# Side-chain recognition between a minibinder and a PH domain-containing protein

The target is a PH domain-containing protein from Gammaproteobacteria.

Target sequence: MIDQTDKHLKEWVATIEDNITVSLEAPTDLKDKEQRVIWLYLIDLAEMTPHQESKKSNWRIFLRYLVTVSATPPEEAHRLLGKLLLATLESSEFEVEPEPIPVSLWTAFGIIPRPAFMLRVPLNTKKLDRKSKPVLNLVAHTPQR

Starting binder sequence: GALSPAQRRAAERQARRNRREIRRLLGGLPELRELAEDVNDYQLRRPPPGWEPFFSSLMRFVRRVARRARAS

This is the structural model for those sequences.
């Protein structure tokens, strides 16, 4: 499932910007200053808080990806990050987390804080109270407008 | 920053402990169990220098889901 999500996200980024490296690795400082890299690093899983009316487990699980860009000059990195952010905000499929990226995350990567956002990717809702074949049901979004 | 051999072994030991706990806690939720195992393997494959918080975050999620499943 994560491999399919990684592939889906790489394909989605390719619709936004051509001829760019997309890396699933933890972001690092690049030695080649002419390289442009979009980093998509899987941070963790999260669960949406259930509503009071949820009687059965409708598990709403997200993958959380850190999105950041390495490019030279810094204006190019900002342009690409802004382009990715706008595409996410216009998407019916993905969400941007509003909270700032905590400094402790950058410490864990061993790099200085840099412009970034957190991307939420919802996963299928499944019946979790029995051993049956998976019910394939992505969060159903009707395209807006 | 690459992990030292000792740090890599510590991460591997933690990942094995996590996998056992995931199987124990999510045995009745096979799709979530497989997802958590996949994330556990993902975190071990290319760990950042400060890898411990990522494993801790995963296990907090696993324990929360397991508690909710028992309560429902």
């Amino acid at each position: 499932m994560i491999d399919q999500t990684d592939k889906h996200l790489k394909e989605w980024v390719a619709t936004i910007e051509d001829n760019i490296t997309v890396s699933l690795e933890a972001p690092t400082d690049l030695k080649d200053k002419e390289q442009r890299v979009i980093w998509l690093y899987l941070i963790d899983l999260a669960e949406m808080t259930p509503h009071q009316e949820s009687k059965k487990s409708n598990w709403r699980i997200f993958l959380r990806y850190l999105v950041t860009v390495s490019a030279t000059p810094p204006e190019e990195a900002h342009r690409l990050l802004g382009k990715l952010l706008l595409a996410t905000l216009e998407s019916s499929e993905f969400e941007v987390e509003p909270e700032p990226i905590p400094v402790s995350l950058w410490t864990a990567f061993g790099i200085i804080p840099r412009p970034a956002f957190m991307l939420r990717v919802p996963l299928n809702t499944k019946k979790l109270d029995r051993k049956s074949k998976p019910v394939l049901n992505l969060v159903a979004h009707t395209p807006q407008r | 920053g690459a992990l030292s051999p000792a740090q890599r072994r510590a991460a591997e030991r933690q990942a094995r402990r996590n996998r056992r706990e995931i199987r124990r806690l999510l045995g009745g939720l096979p799709e979530l169990r497989e997802l958590a195992e996949d994330v556990n393997d993902y975190q071990l494959r290319r760990p950042p220098p400060g890898w411990e918080p990522f494993f801790s975050s995963l296990m907090r999620f696993v324990r929360r889901v397991a508690r909710r499943a028992r309560a429902s």

Nothing here has been assayed: every structure and every effect on binding is a model's prediction.

## The second helix and the loop beyond it

Should V39I be adopted, the target is predicted to be held more weakly. Val39, in the binder's second helix, rests against the target's Ile2 and Leu45, and isoleucine meets the same pair. The contacts do not explain the loss, though the extra carbon may crowd an already filled site. The starting design remains the baseline.

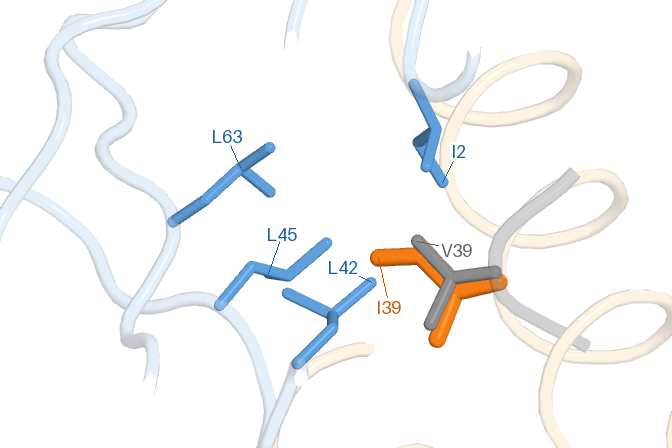
V39I is shown near the target's Ile2, Leu42 and Leu45, with the old side chain gray, the new one orange and target residues blue. Only one of the repeated predictions is pictured each time, with dashes for its possible hydrogen bonds; some don't hold up in repeat predictions, and the text doesn't count them.

In silico, Y42F lowers affinity and is dropped. The binder's Tyr42 lies against the target's Ile2 and Leu42 and hydrogen-bonds to the backbone of Leu24. Phenylalanine, lacking the hydroxyl, loses that bond and trades Ile2 for the target's Tyr41. Although the binder's Gln43 gains a hydrogen bond to the backbone of target Ile43, the result suggests that position 42 benefits from a polar tip.

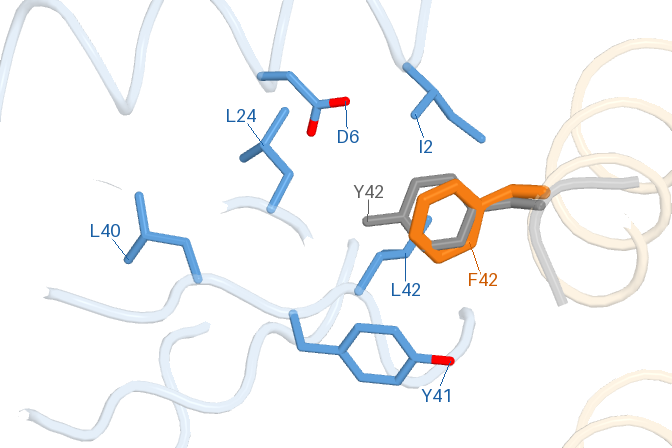
Y42F is shown with the target's Ile2, Leu24, Tyr41 and Leu42.

The next mutant, R46N, is expected to bind about as tightly as the baseline, which stays in place. Arg46, in the binder's loop, forms a salt bridge with the target's Glu25. Asparagine gives this up, while its backbone hydrogen-bonds to the target's Tyr41. Either the exchange is even or the bridge is worth little, as is common near solvent.

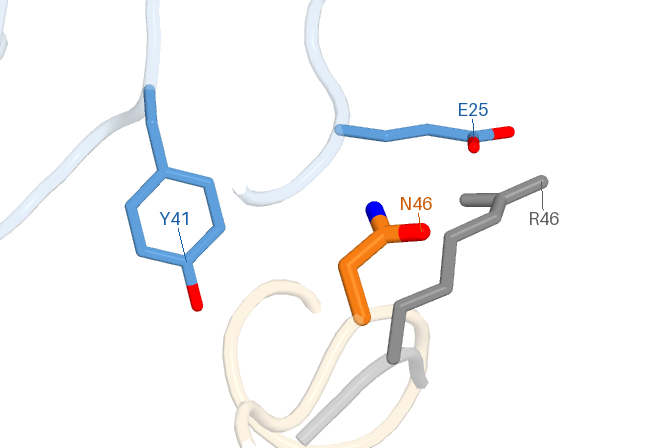
R46N is shown beside the target's Glu25 and Tyr41.

## Across the two binding helices

The mutant combining L35K, P48L, G50Q and S72H is classed as reducing predicted affinity and is set aside. Binder Leu35 nestles among the target's Ile2, Leu45 and Leu123; lysine keeps Leu123 but otherwise turns to Met1 and Ile61, bringing a charge into greasy surroundings. In the binder's loop, Leu48 retains proline's contact with target Phe109 and adds Tyr41, while Gln50 touches target Ala108 without glycine's backbone hydrogen bond. His72, at the binder's end, newly reaches target Lys56. The binder shifts and loses its salt bridge to Glu25, but no single change can be blamed.

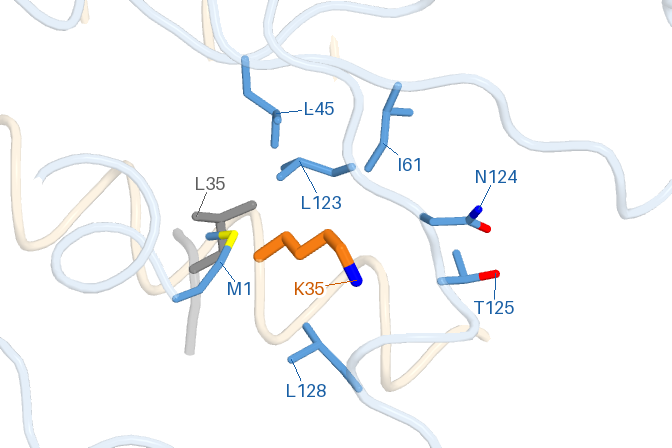
L35K is shown among the target's Met1, Leu45, Ile61 and Leu123.

Together, E31S, A36V, F54A and V65A bring a large predicted loss of affinity and are discarded. Phe54, in the binder's third helix, fills a hydrophobic patch formed by the target's Tyr41, Ile43, Leu105, Ala108 and Phe109, and alanine holds none of these. The other changes look milder: Ser31 settles against target Leu128, which glutamate only grazed, Val36 still just brushes Leu45, and Ala65 keeps valine's contact with Trp59. The vacated patch is a plausible cause, though it is not tested alone.

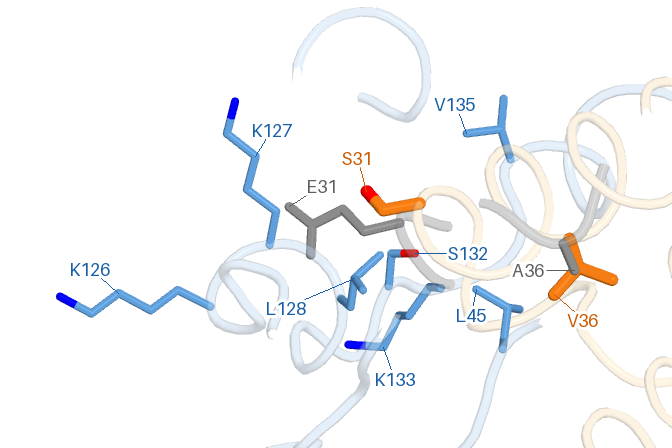
E31S and A36V are shown with the target's Leu45, Lys127 and Leu128.

For the mutant carrying P30F, Y42D, G50N and F54L, computed affinity is far lower than the baseline's, and none of the changes is kept. No reliable placement emerges, so the new contacts are unknown. The binder's Pro30 had no lasting partner, but the other changes disturb three interface sites at once: Tyr42 beside the target's Ile2, Gly50 at Ala108, and Phe54 in the hydrophobic patch.

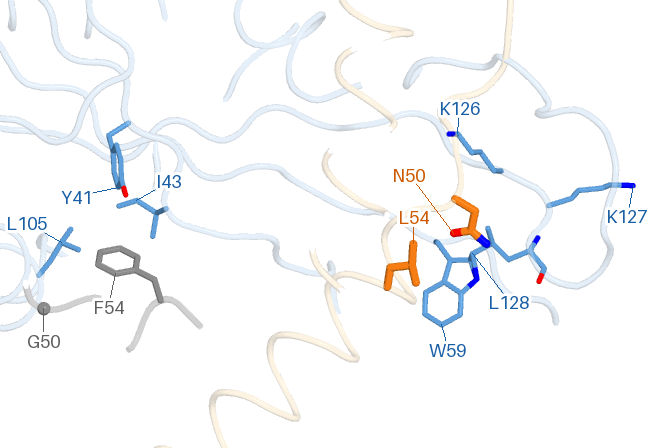
F54L and G50N are laid onto the earlier design's pose, with target residues including Tyr41, Ile43 and Leu105.

## Around the target's Asp44 and Leu105

With S57R, the target is predicted to be held more tightly. Ser57, in the binder's third helix, hydrogen-bonds to Asp44 on a target strand. Arginine lies along the same aspartate and forms a salt bridge with it. This pairing apparently outweighs any repulsion from the target's nearby Arg64, and the mutant becomes the baseline.

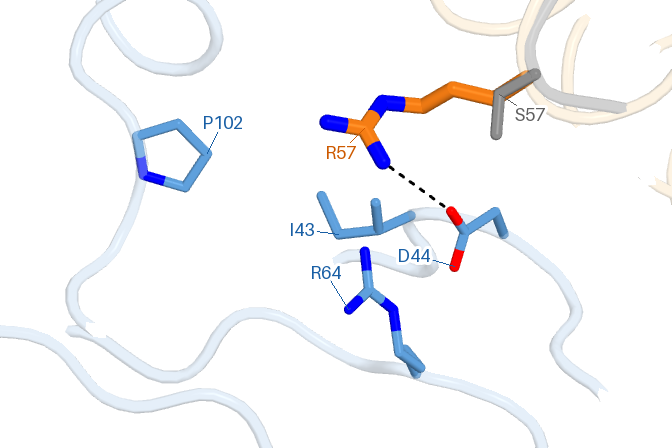
S57R is shown with the target's Ile43, Asp44 and Arg64.

In silico, P53Y leaves affinity about where it was and is not carried forward. The binder's Pro53, early in the third helix, has no stable contact, whereas tyrosine spreads over the target's helical Ser104, Leu105 and Ala108. Binder Gln43 also bonds to the backbone of target Ile43, while binder Ala69 leaves Trp59. The added surface brings no evident net benefit.

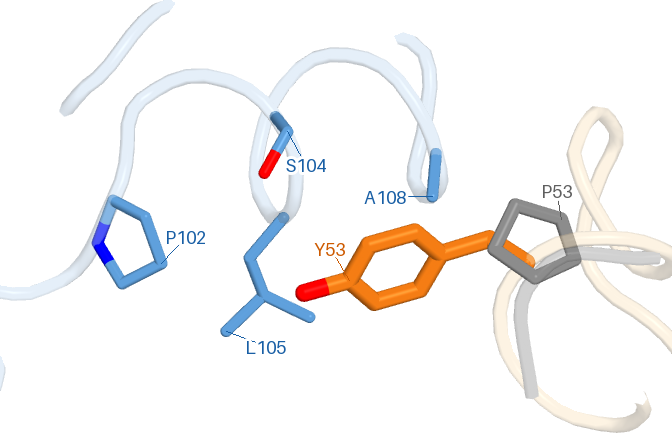
P53Y is shown against the target's Ser104, Leu105 and Ala108.

## The hydrophobic face and its margins

The Y42D mutant is predicted to be a far looser binder than the baseline and is rejected. The binder's tyrosine covers the target's Ile2 and Leu42; with aspartate, the complex cannot be modelled with confidence. A short, negative side chain probably shields these residues poorly and is repelled by the target's Asp3, Asp6 and Glu25. This change alone could account for the large loss in the earlier mutant that contained it.

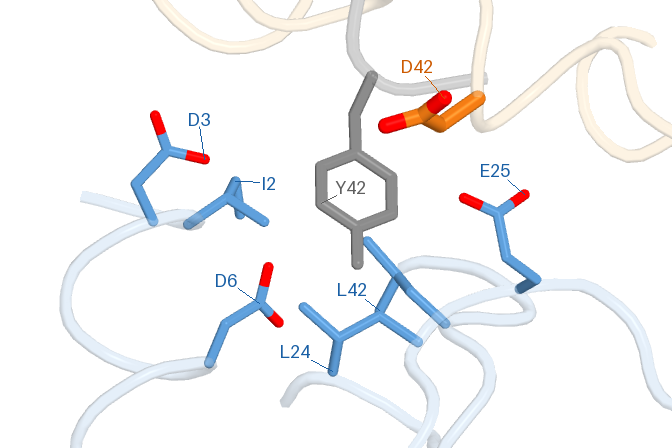
Y42D is laid onto the earlier design's pose, near the target's Ile2, Asp3, Asp6, Glu25 and Leu42.

S72A is classed as neutral for predicted affinity, and serine stays. Neither side chain at the binder's last position keeps hold of the target, consistent with a tail that contributes little.

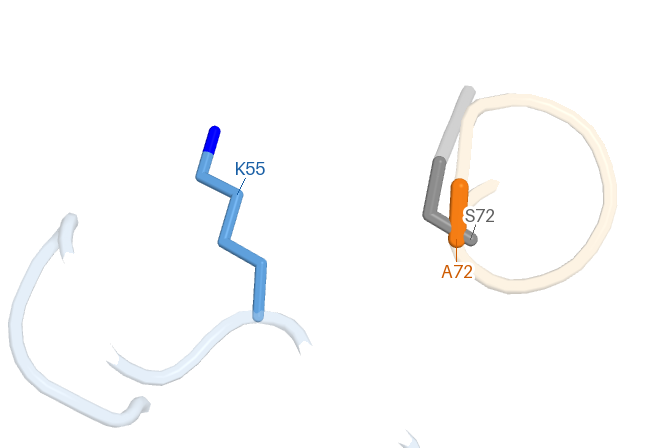
S72A is shown with the target's Lys55.

F61E gives a predicted loss of affinity and is not kept. Phe61, in the binder's third helix, covers the target's Leu45, Ala46 and Ile61. Glutamate retains the first two but loses Ile61, and probably pays to bring its charge onto a nonpolar surface near the target's Glu47. New contacts from binder Gln43 and Leu58 do not make up the difference.

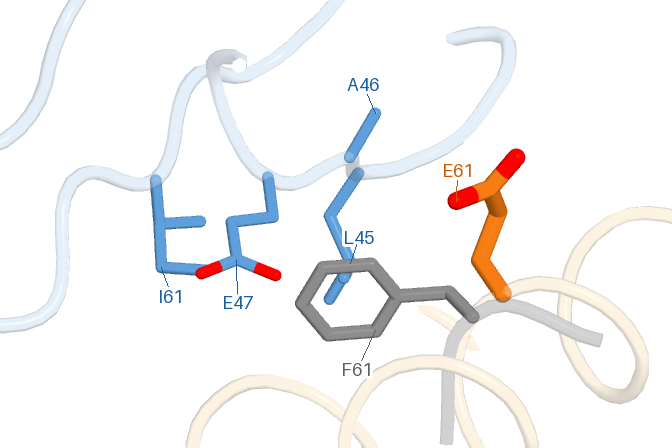
F61E is shown with the target's Leu45, Ala46, Glu47 and Ile61.

For L32V, computed affinity is similar to that of the baseline, which is retained. Leu32, in the binder's second helix, leans on the target's Trp59, and the shorter valine meets Ile61 instead. One hydrophobic contact seems to substitute for the other.

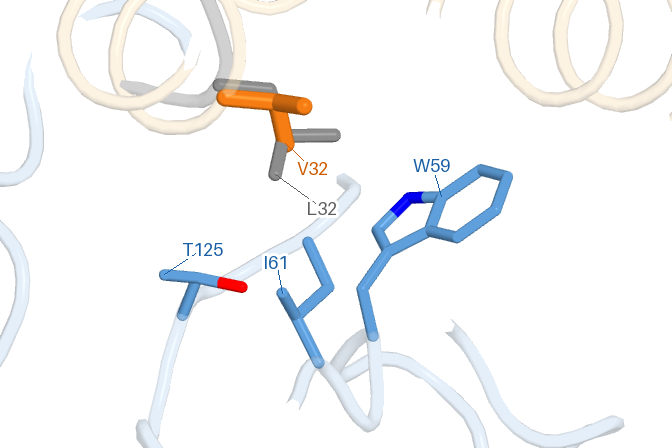
L32V is shown near the target's Trp59 and Ile61.

Should P48N be adopted, the target is expected to be held far more weakly, so proline stays. Pro48, in the binder's loop, sits against the target's Phe109, which asparagine abandons to hydrogen-bond with Tyr41. The binder shifts, gaining backbone contacts with target Ile2 and Ile43 while its Arg46 loses both Glu25 and Tyr41. Proline's rigid ring may set the loop's shape, which would also fit the shift in the mutant containing P48L.

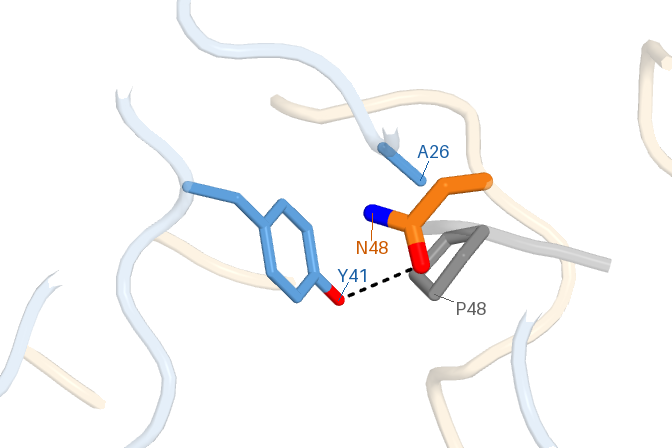
P48N is shown near the target's Ala26 and Tyr41, with the old binder laid onto the new pose.

## The amino termini and the ends of the binder's loop

In silico, A2R raises affinity and joins S57R in the baseline. Neither alanine nor arginine at the binder's second position touches the target steadily, and the only other difference is that binder Ala69 loses contact with Trp59. The contacts leave this gain unexplained.

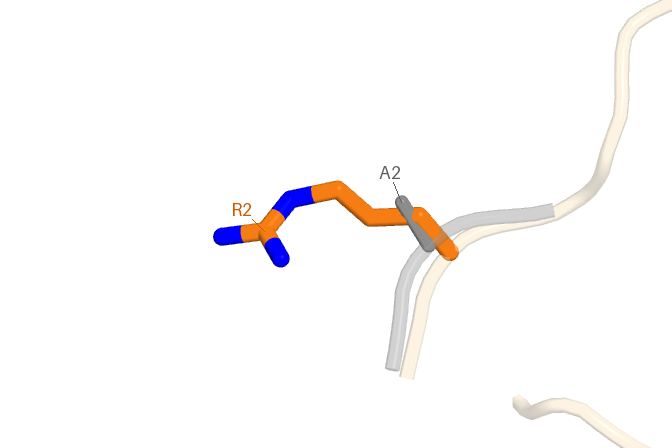
A2R is shown with no target residue close enough to be drawn.

The mutant with D38E, Y42Q, P53Y and F54P is predicted to be a tighter binder than the baseline, and all four changes are carried forward. In the binder's second helix, Asp38 only skims the target's Met1 and Ile2, whereas the longer glutamate lies against both and hydrogen-bonds to their backbone. Gln42 keeps tyrosine's contacts with target Ile2 and Leu42 and hydrogen-bonds to Asp3, where the baseline's tyrosine bonded to Asp6. The binder's Arg46 gains a salt bridge to that Asp6.

In the third helix, Pro54 barely reaches the patch that phenylalanine filled, but Tyr53 covers the target's Ser104, Leu105 and Ala108 and may partly replace the lost ring. Phe54 is therefore dispensable in this combination. No single change can be credited, and P53Y alone made little difference.

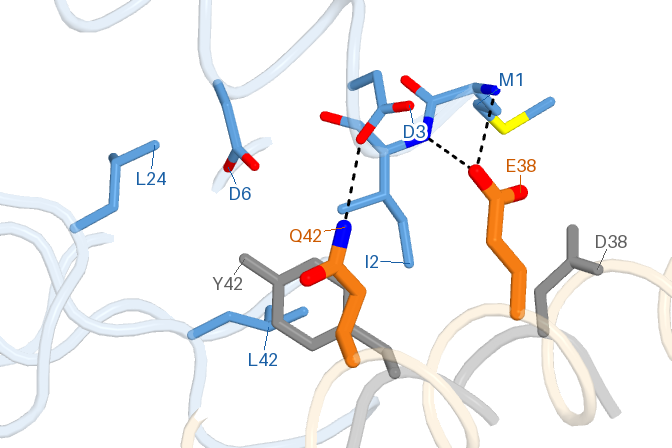
Y42Q and D38E are shown with the target's Met1, Ile2, Asp3, Asp6 and Leu42.

Y53K is classed as reducing predicted affinity, and tyrosine stays. Of the ring's three target partners, lysine keeps only Ala108, losing Ser104 and Leu105. With Phe54 gone, the binder may depend on a broad side chain at position 53 to cover this helix.

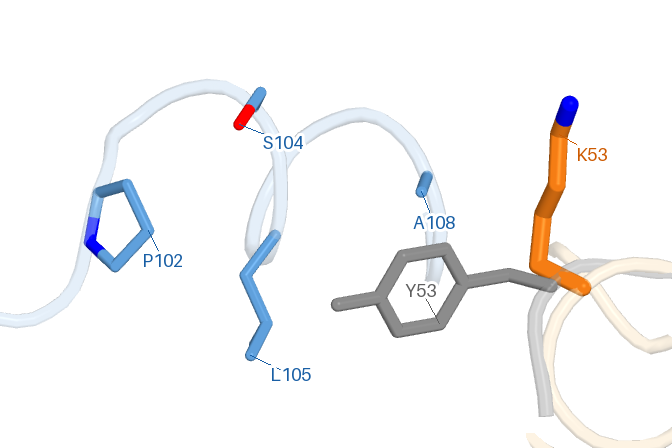
Y53K is shown with the target's Ser104, Leu105 and Ala108.

R46L leaves predicted affinity roughly level and is not adopted. Leucine forfeits the binder arginine's salt bridges to the target's Asp6 and Glu25, but keeps the contact with Leu24 and the backbone hydrogen bond to Tyr41. Binder Gln42 also loses its bond to Asp3. As with R46N, the charge seems optional; the backbone bond, present with both replacements, may matter more.

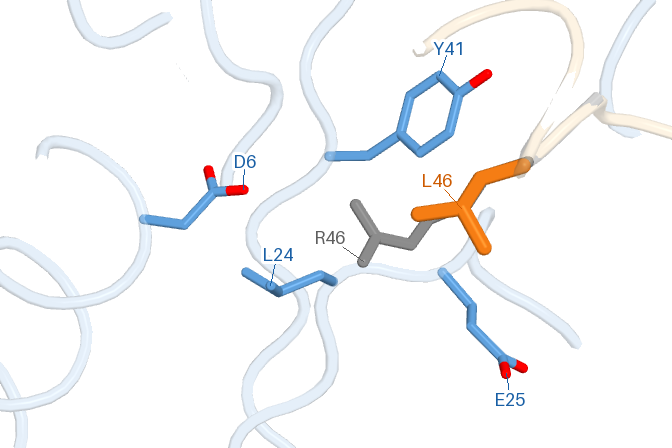
R46L is shown among the target's Asp6, Leu24, Glu25 and Tyr41.

## The interface as a whole

The best design carries A2R, D38E, Y42Q, P53Y, F54P and S57R. Its interface is modelled with confidence, and it is predicted to bind far better than the starting design.

Final binder sequence: GRLSPAQRRAAERQARRNRREIRRLLGGLPELRELAEEVNDQQLRRPPPGWEYPFSRLMRFVRRVARRARAS

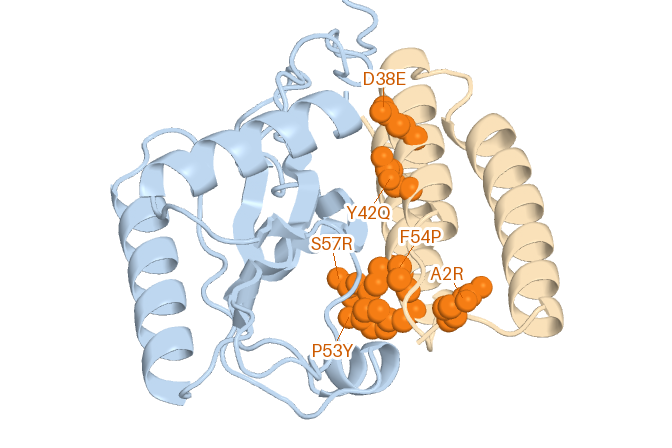
The final complex is shown with the target pale blue, the binder pale orange and the side chains that differ from the start as orange spheres.

The predictions favor a binder that covers the target's exposed hydrophobic residues: Leu35 and Val39 over Leu45 and its neighbors, Phe61 over Leu45 and Ile61, and Pro48 against Phe109. They also favor an aromatic ring near the target's Leu105 and Ala108, supplied from binder position 54 or 53.

Among polar contacts, the clearest predicted gain comes from binder Arg57 pairing with target Asp44. Position 42 appears to suit an uncharged side chain that covers the target's Ile2 and Leu42 and also hydrogen-bonds, such as tyrosine or glutamine. Glu38, which reaches the target's amino-terminal backbone, is supported only as part of a group, and Arg2 helps for no visible reason. Binder positions 32, 46 and 72 tolerate the single changes tried.

The predictions argue most strongly against aspartate at binder position 42 and asparagine at 48, and also against isoleucine at 39, phenylalanine at 42, glutamate at 61, and lysine in place of the ring at 53.